A leucine on one strand of the minor capsid protein, our target, lies beneath a cluster of hydrophobic side chains from the starting nanobody. Nothing here has been assayed: the structures and all effects on binding are a model's predictions.

Target sequence: MNTLSIEYDILKCGDTSHSFVLSAAADGITQTFTDESQVVVKVGDANLKQVATLDTLVNEDGSLIASSANLAKLTAGQYSVELWQTTDTGVVVYPSNGQAIITLMPSIN

Starting nanobody: QVKLQESGGGLVQPGESLTLSCAVSVRLSSLNRVGWYRQAPGKQREMVASIFNSGWTYYLDSVKGRFTVSRDNTKNTVKLQMNSLKPEDTAIYYCNADREGEYKKTKYWGQGTQVTVSS

The predicted pose of the binder on its target:
């Protein structure tokens, strides 16, 4: 069972300086990533239509940091997040069941 | 094919500054990210700083406040300003870039430039 946990998963709409910390696990085993990036982080709306791809970097401990910079045009609401990993044997998606969520809170406009 | 060429490395004293430059053979806007890695003898290669097309920047904790990455899309160059250099910063510094596809990223590497901070 593949899981995806997101730290700092609540931000204001329009905040382009926000960072998320992504932690992926396969069968309870925390995954570490190398700089040789085979990962893409997708953001979907309530209908799972892709609305953004996040810029990501690998932390010193092998976890992922993702930037809110590509979310600037999204409206307030909840969005699904998926980590797609290309491996030698195919593509692995995190989470494998359910959804990982980020919340964009309304902001003064 | 993307080519990356580093310059600006050298030998300096502790507390001094260096500017590394990376010349890129394609438009910088065609690359998702350009950044700098370093590798000291006997250590793993580590990301020092990165700048994305979005303007997002990342810095290794040990260099925050001392190093600044910047890009000039007109000159197709990325620079690393390194201030307050310490002996621990001694390494080969590599320019690196990602070109993002839908499902994976293609990585490109420069040949490296040596930075030596005498103790």
């Amino acid at each position: 069972m593949n899981t995806l946990s997101i730290e700092y998963d609540i931000l204001k709409c329009g905040d382009t300086s926000h960072s998320f910390v992504l932690s992926a696990a396969a069968d309870g085993i925390t995954q570490t990533f190398t700089d040789e990036s085979q990962v893409v982080v997708k953001v979907g709306d309530a209908n799972l239509k892709q609305v953004a791809t996040l810029d990501t970097l690998v932390n010193e401990d092998g976890s992922l940091i993702a930037s809110s910079a590509n979310l600037a045009k999204l409206t307030a609401g909840q969005y699904s997040v998926e980590l797609w990993q290309t491996t030698d044997t195919g593509v692995v998606v995190y989470p494998s069941n359910g959804q990982a969520i980020i919340t964009l809170m309304p902001s003064i406009n | 094919q993307v080519k990356l060429q580093e310059s600006g490395g050298g030998l300096v004293q502790p507390g001094e500054s260096l500017t590394l430059s990376c010349a890129v053979s394609v438009r910088l806007s065609s690359l998702n990210r350009v950044g700098w890695y370093r590798q000291a003898p006997g250590k793993q290669r580590e990301m020092v700083a990165s700048i994305f097309n979005s303007g997002w920047t990342y810095y290794l904790d040990s260099v925050k406040g001392r190093f600044t990455v910047s890009r000039d899309n007109t000159k197709n160059t990325v620079k690393l300003q390194m201030n307050s250099l310490k002996p621990e910063d001694t390494a080969i510094y590599y320019c690196n870039a990602d070109r993002e596809g839908e499902y994976k990223k293609t990585k490109y590497w420069g040949q490296g430039t040596q930075v030596t901070v005498s103790s």

Residues are numbered sequentially along each chain, not by an antibody scheme. Mutations are always in the nanobody, and each variant is compared with the parent, the best design so far.

The first variant has arginine in place of Asn32, glycine in place of Ser54 and phenylalanine in place of Tyr103. Asn32 grazes target Asp55, Ser54 hydrogen-bonds to it, and the Tyr103 backbone bonds to target Thr86. Predicted affinity falls sharply, and no reliable pose emerges. Losing the serine's bond may contribute, but the mutations cannot be separated.

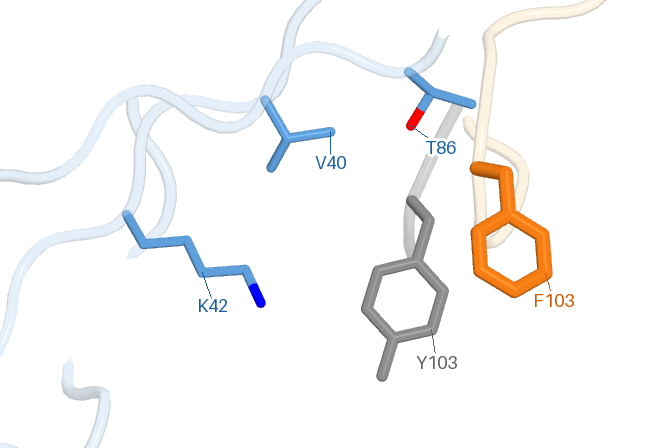
Phenylalanine in place of Tyr103 near target Val40, Lys42 and Thr86, with the old side chain gray, the new orange and the target blue. Dashes in these pictures mark polar contacts in a single prediction; the description keeps to bonds found in a majority of the models.

Next come aspartate in place of both Ser30 and Arg99, arginine in place of Lys105 and glutamine in place of Thr106. Only Lys105 has a steady contact, a hydrogen bond to target Thr56. This binder is predicted to roughly match the parent, which stays. Arg105 bonds instead to the backbone of target Ser37 and Val39, perhaps an even trade.

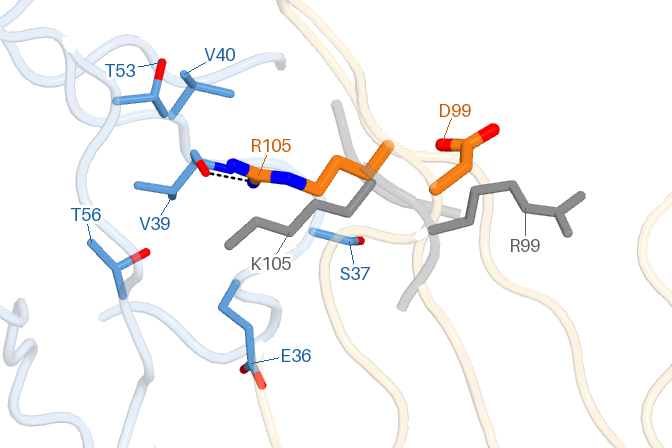
Arginine at 105 and aspartate at 99, with target Ser37, Val39, Thr53 and Thr56.

Glycine in place of Lys105, alone, removes the side chain that reaches target Thr56. The calculation predicts weaker binding and leaves the pose uncertain. In this parent, apparently, nothing compensates for the missing bond.

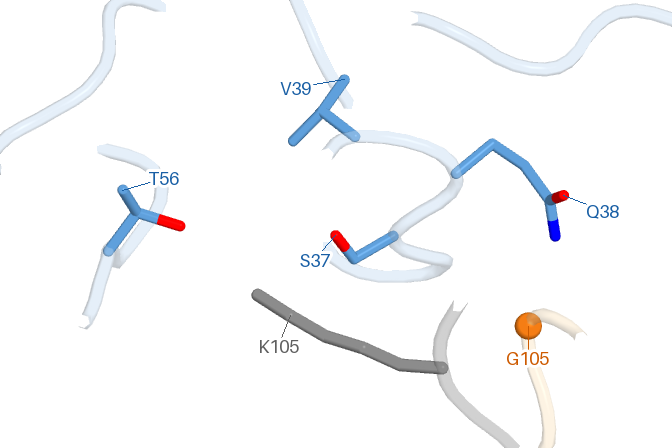
Glycine at 105, overlaid on the parent's pose beside target Ser37, Val39 and Thr56.

Consider arginine in place of Lys107, a CDR3 residue that rests against target Asp35 and Ser37 and forms a salt bridge with the aspartate. Predicted affinity improves, and this variant becomes the parent. Arg107 bridges both Asp35 and Glu36 of the target, probably because its broad guanidinium group can span neighboring carboxylates. Nanobody Glu100 also gains contact with target Thr53.

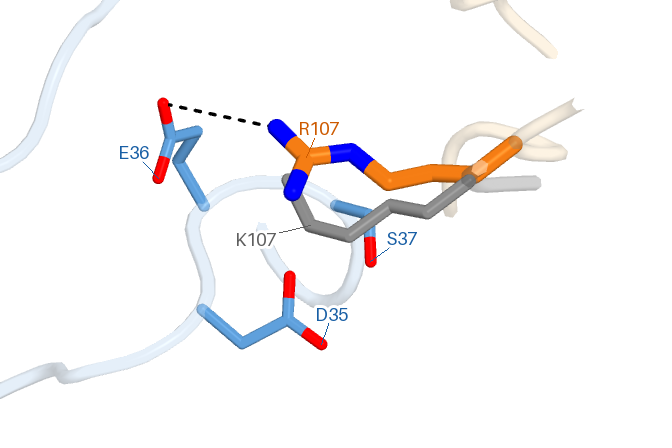
Arginine at 107 with target Asp35, Glu36 and Ser37.

Now take phenylalanine in place of Trp56, glycine in place of Tyr58 and proline in place of Lys104. Trp56 covers target Asp55, Thr56, Leu57, Ile65 and Ser67; Tyr58 lies against Leu57, and Lys104 against target Gln38 and Thr86. The binder is expected to outbind the parent, and all three mutations are kept. Phe56 retains Asp55, Leu57 and Ser67, while Gly58 and Pro104 make only glancing contact. In the framework, Tyr37 bonds to target Glu36, and Leu60 and Asp61 meet target Glu60. Nanobody Met47, Glu100 and Tyr103 lose contacts. The nanobody may be reseating, with proline stiffening CDR3, though no single mutation can be credited.

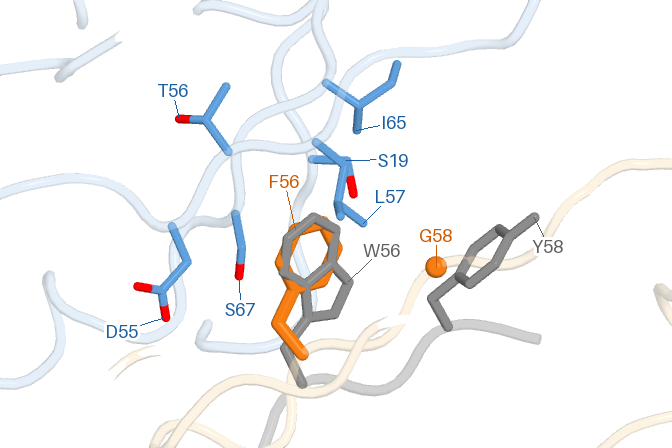
Phenylalanine at 56 and glycine at 58, with target Asp55, Leu57, Ile65 and Ser67.

Another variant has lysine in place of Asn32, leucine in place of both Arg99 and Glu100, and glycine in place of Lys105. Asn32 skims target Asp55, and residues 99 and 100 have no steady partner. Lys105 by now leans on target Ser37 and bonds to the Val39 backbone. The model predicts stronger binding, making this the parent. The Gly105 backbone bonds to Ser37, and nanobody Tyr103 settles against target Gln38 and Val39 and bonds to the Trp84 backbone, although nanobody Tyr37 loses its bond. Glycine may let the loop lie closer. Since it was unfavorable alone in the starting design, its value seems to depend on the surrounding mutations.

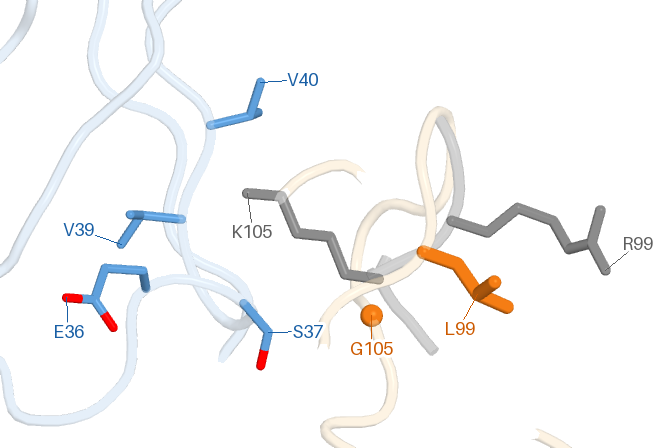
Glycine at 105 and leucine at 99, with target Glu36, Ser37, Val39 and Val40.

Threonine in place of Ser54 and tyrosine in place of Phe56 alter the CDR2 contacts around target Asp55, while lysine in place of Arg107 alters the paired salt bridges. Computed affinity drops steeply, with no dependable pose. The added methyl and hydroxyl may crowd CDR2, and lysine was already the less favored residue at 107.

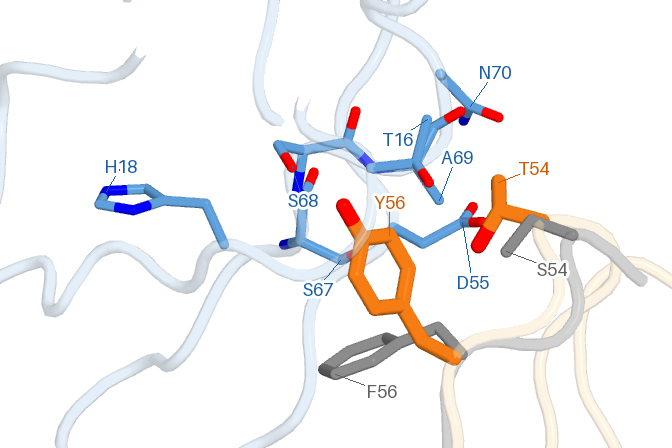
Tyrosine at 56 and threonine at 54, overlaid near target Asp55, Ser67 and Asn70.

The following variant combines leucine in place of Phe52, glycine in place of both Ser54 and Tyr103, and tyrosine in place of Phe56. The old CDR2 residues gather around target Asp55 and Leu57. Tyr103 lies against target Gln38, Val39, Val40, Trp84 and Thr86, bonding to the backbone from Trp84 to Thr86. This binder is predicted to fall far short of the parent and has no clear pose, plausibly because both contact patches are stripped at once.

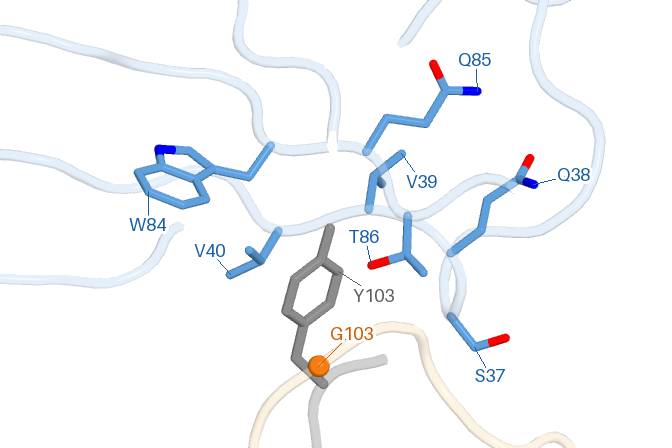
Glycine at 103, overlaid among target Gln38, Val39, Val40, Trp84 and Thr86.

Asparagine in place of Lys32, with lysine in place of both Gly105 and Arg107, restores starting residues where the parent brushes target Asp55, bonds to Ser37 and bridges Asp35 and Glu36. The model predicts much weaker binding. Lys107 bridges only Asp35, Lys105 makes only faint contacts, and Tyr103 loses its hold on target Gln38, Val39 and the Trp84 backbone. This fits the idea that glycine lets the loop sit close.

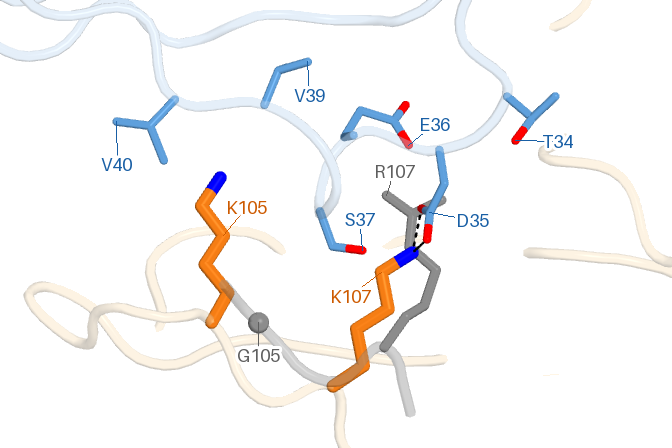
Lysines at 105 and 107, with target Asp35, Glu36, Ser37 and Val39.

Next, leucine stands in place of Phe52, Tyr103 and Pro104, and serine in place of Thr57. Phe52 presses on target Asp55 and Leu57, nanobody Thr57 grazes Leu57, and both CDR3 residues contact target Thr86. Predicted affinity declines greatly, and the pose is unresolved. Leucine offers neither a flat ring nor tyrosine's hydroxyl, which may account for the loss.

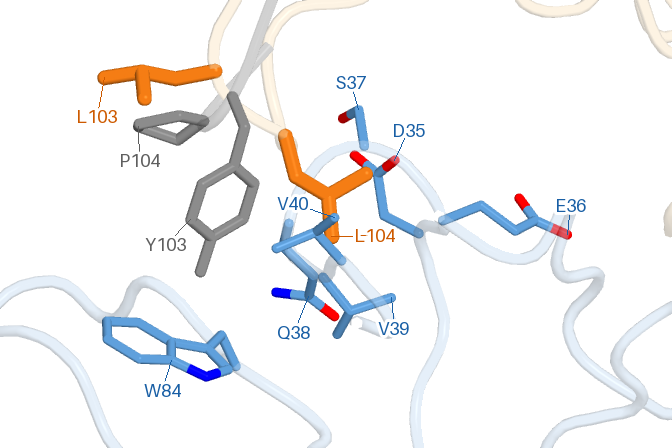
Leucines at 103 and 104, overlaid near target Gln38, Val39, Val40 and Trp84.

Proline in place of Phe52 changes a single residue over target Asp55 and Leu57. The binder is expected to underperform the parent badly, with no convincing pose. Proline removes the aromatic surface and may also distort CDR2.

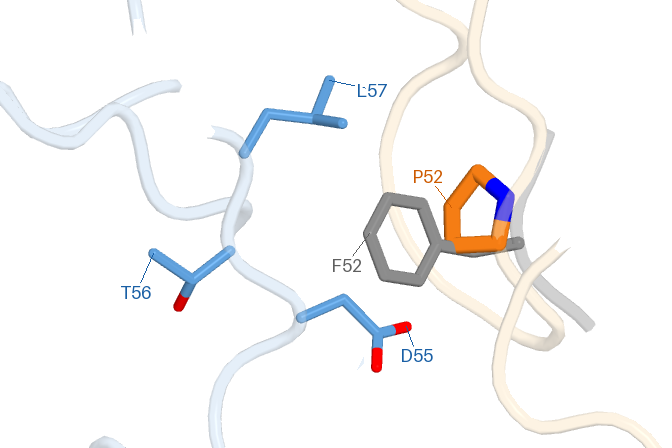
Proline at 52, overlaid beside target Asp55, Thr56 and Leu57.

A broader variant has valine in place of Phe52, arginine in place of both Asp98 and Tyr103, and tyrosine in place of Arg107. Asp98 only skims target Ser37, but the others hold the target's Leu57 patch, Trp84 region and acidic pair. The calculation predicts far weaker binding and cannot place the nanobody reliably. Any of these losses could be responsible.

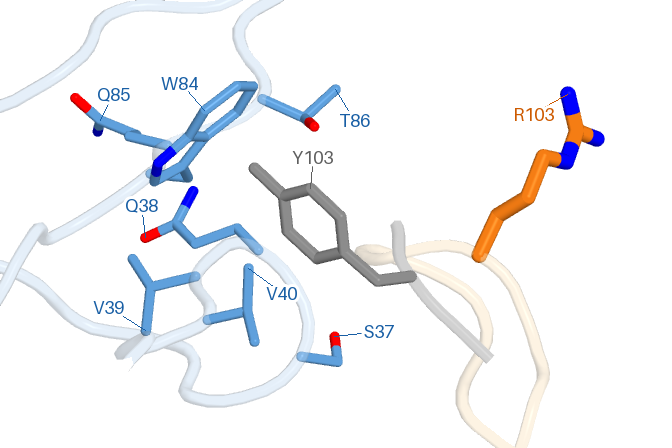
Arginine at 103, overlaid among target Gln38, Val40, Trp84 and Thr86.

Proline in place of Arg107 removes the charge facing target Asp35 and Glu36. Predicted affinity suffers a large decline. Pro107 merely rests on target Ser37, so the lost salt bridges are the likely cause, perhaps along with backbone strain.

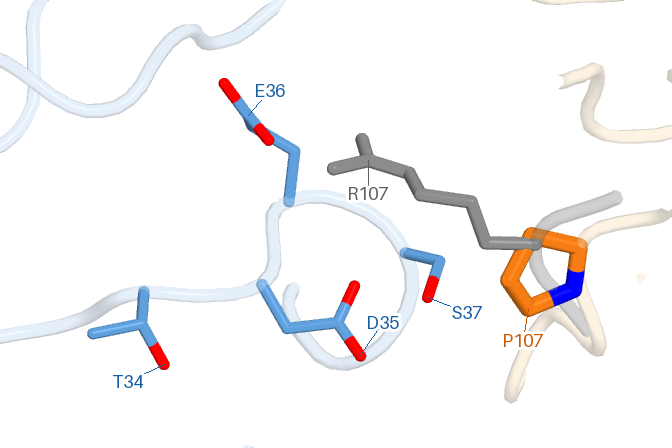
Proline at 107 with target Asp35, Glu36 and Ser37.

Leucine in place of Phe52, this time alone, keeps a hydrophobic side chain over target Asp55 and Leu57. The binder is predicted to trail the parent by far, without a settled pose. Hydrophobicity alone seems insufficient; the ring's size or flatness probably matters.

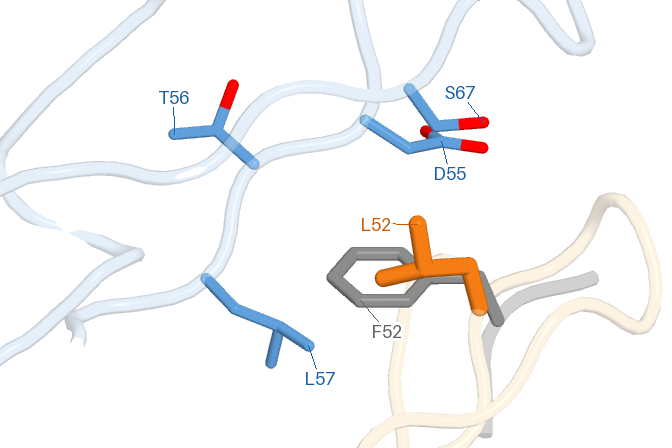
Leucine at 52, overlaid beside target Asp55, Leu57 and Ser67.

Arginine in place of Phe56 puts a charge where the ring meets target Asp55, Leu57 and Ser67. The model predicts much weaker binding and no trustworthy pose. Despite the nearby aspartate, this spot appears to prefer a nonpolar face against the leucine.

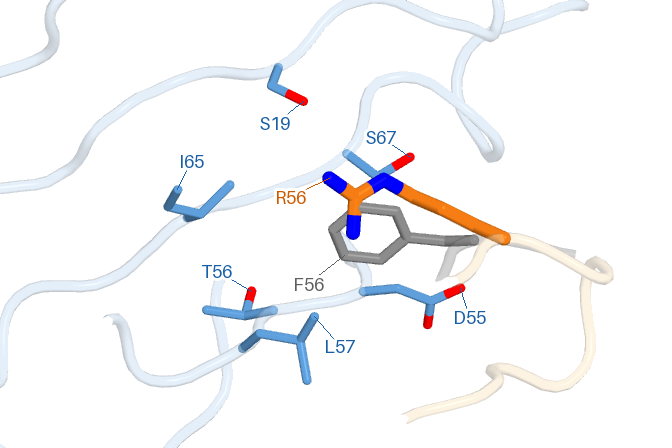
Arginine at 56, overlaid near target Asp55, Leu57, Ile65 and Ser67.

Alanine in place of Phe52 is joined by proline in place of Gly58 and glutamate in place of Pro104. Phe52 covers target Asp55 and Leu57, Gly58 grazes Leu57, and Pro104 rests on target Thr86. Computed affinity falls steeply, leaving the pose in doubt. Judging from the single mutations at 52, losing that ring could be enough.

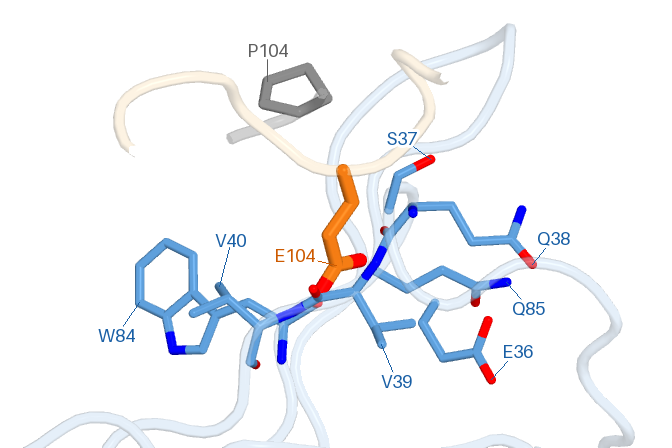
Glutamate at 104, overlaid near target Glu36, Ser37, Gln38 and Trp84.

The best design overall is the sixth variant, which carries Lys32, Phe56, Gly58, Leu99, Leu100, Pro104, Gly105 and Arg107. It is predicted to bind far better than the starting nanobody, through a confidently modelled interface.

Final sequence: QVKLQESGGGLVQPGESLTLSCAVSVRLSSLKRVGWYRQAPGKQREMVASIFNSGFTGYLDSVKGRFTVSRDNTKNTVKLQMNSLKPEDTAIYYCNADLLGEYPGTRYWGQGTQVTVSS

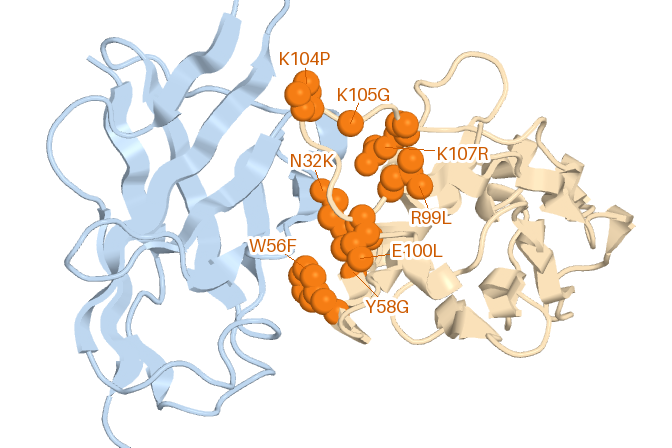
The final complex, with the target pale blue, the nanobody pale orange and the mutated side chains as orange spheres.

Against this target, the predictions favor phenylalanines at 52 and 56 over target Asp55 and Leu57, and arginine at 107 to span target Asp35 and Glu36. They also favor Ser54 bonding to Asp55 and Tyr103 nestled between the target's Val39 and Trp84 strands, though these were changed only alongside other residues. Glycine at 105 suits target Ser37 in the final loop, next to Pro104, but not in the starting one. The changes to avoid are a nonaromatic residue at 52, arginine at 56 and loss of the positive charge at 107.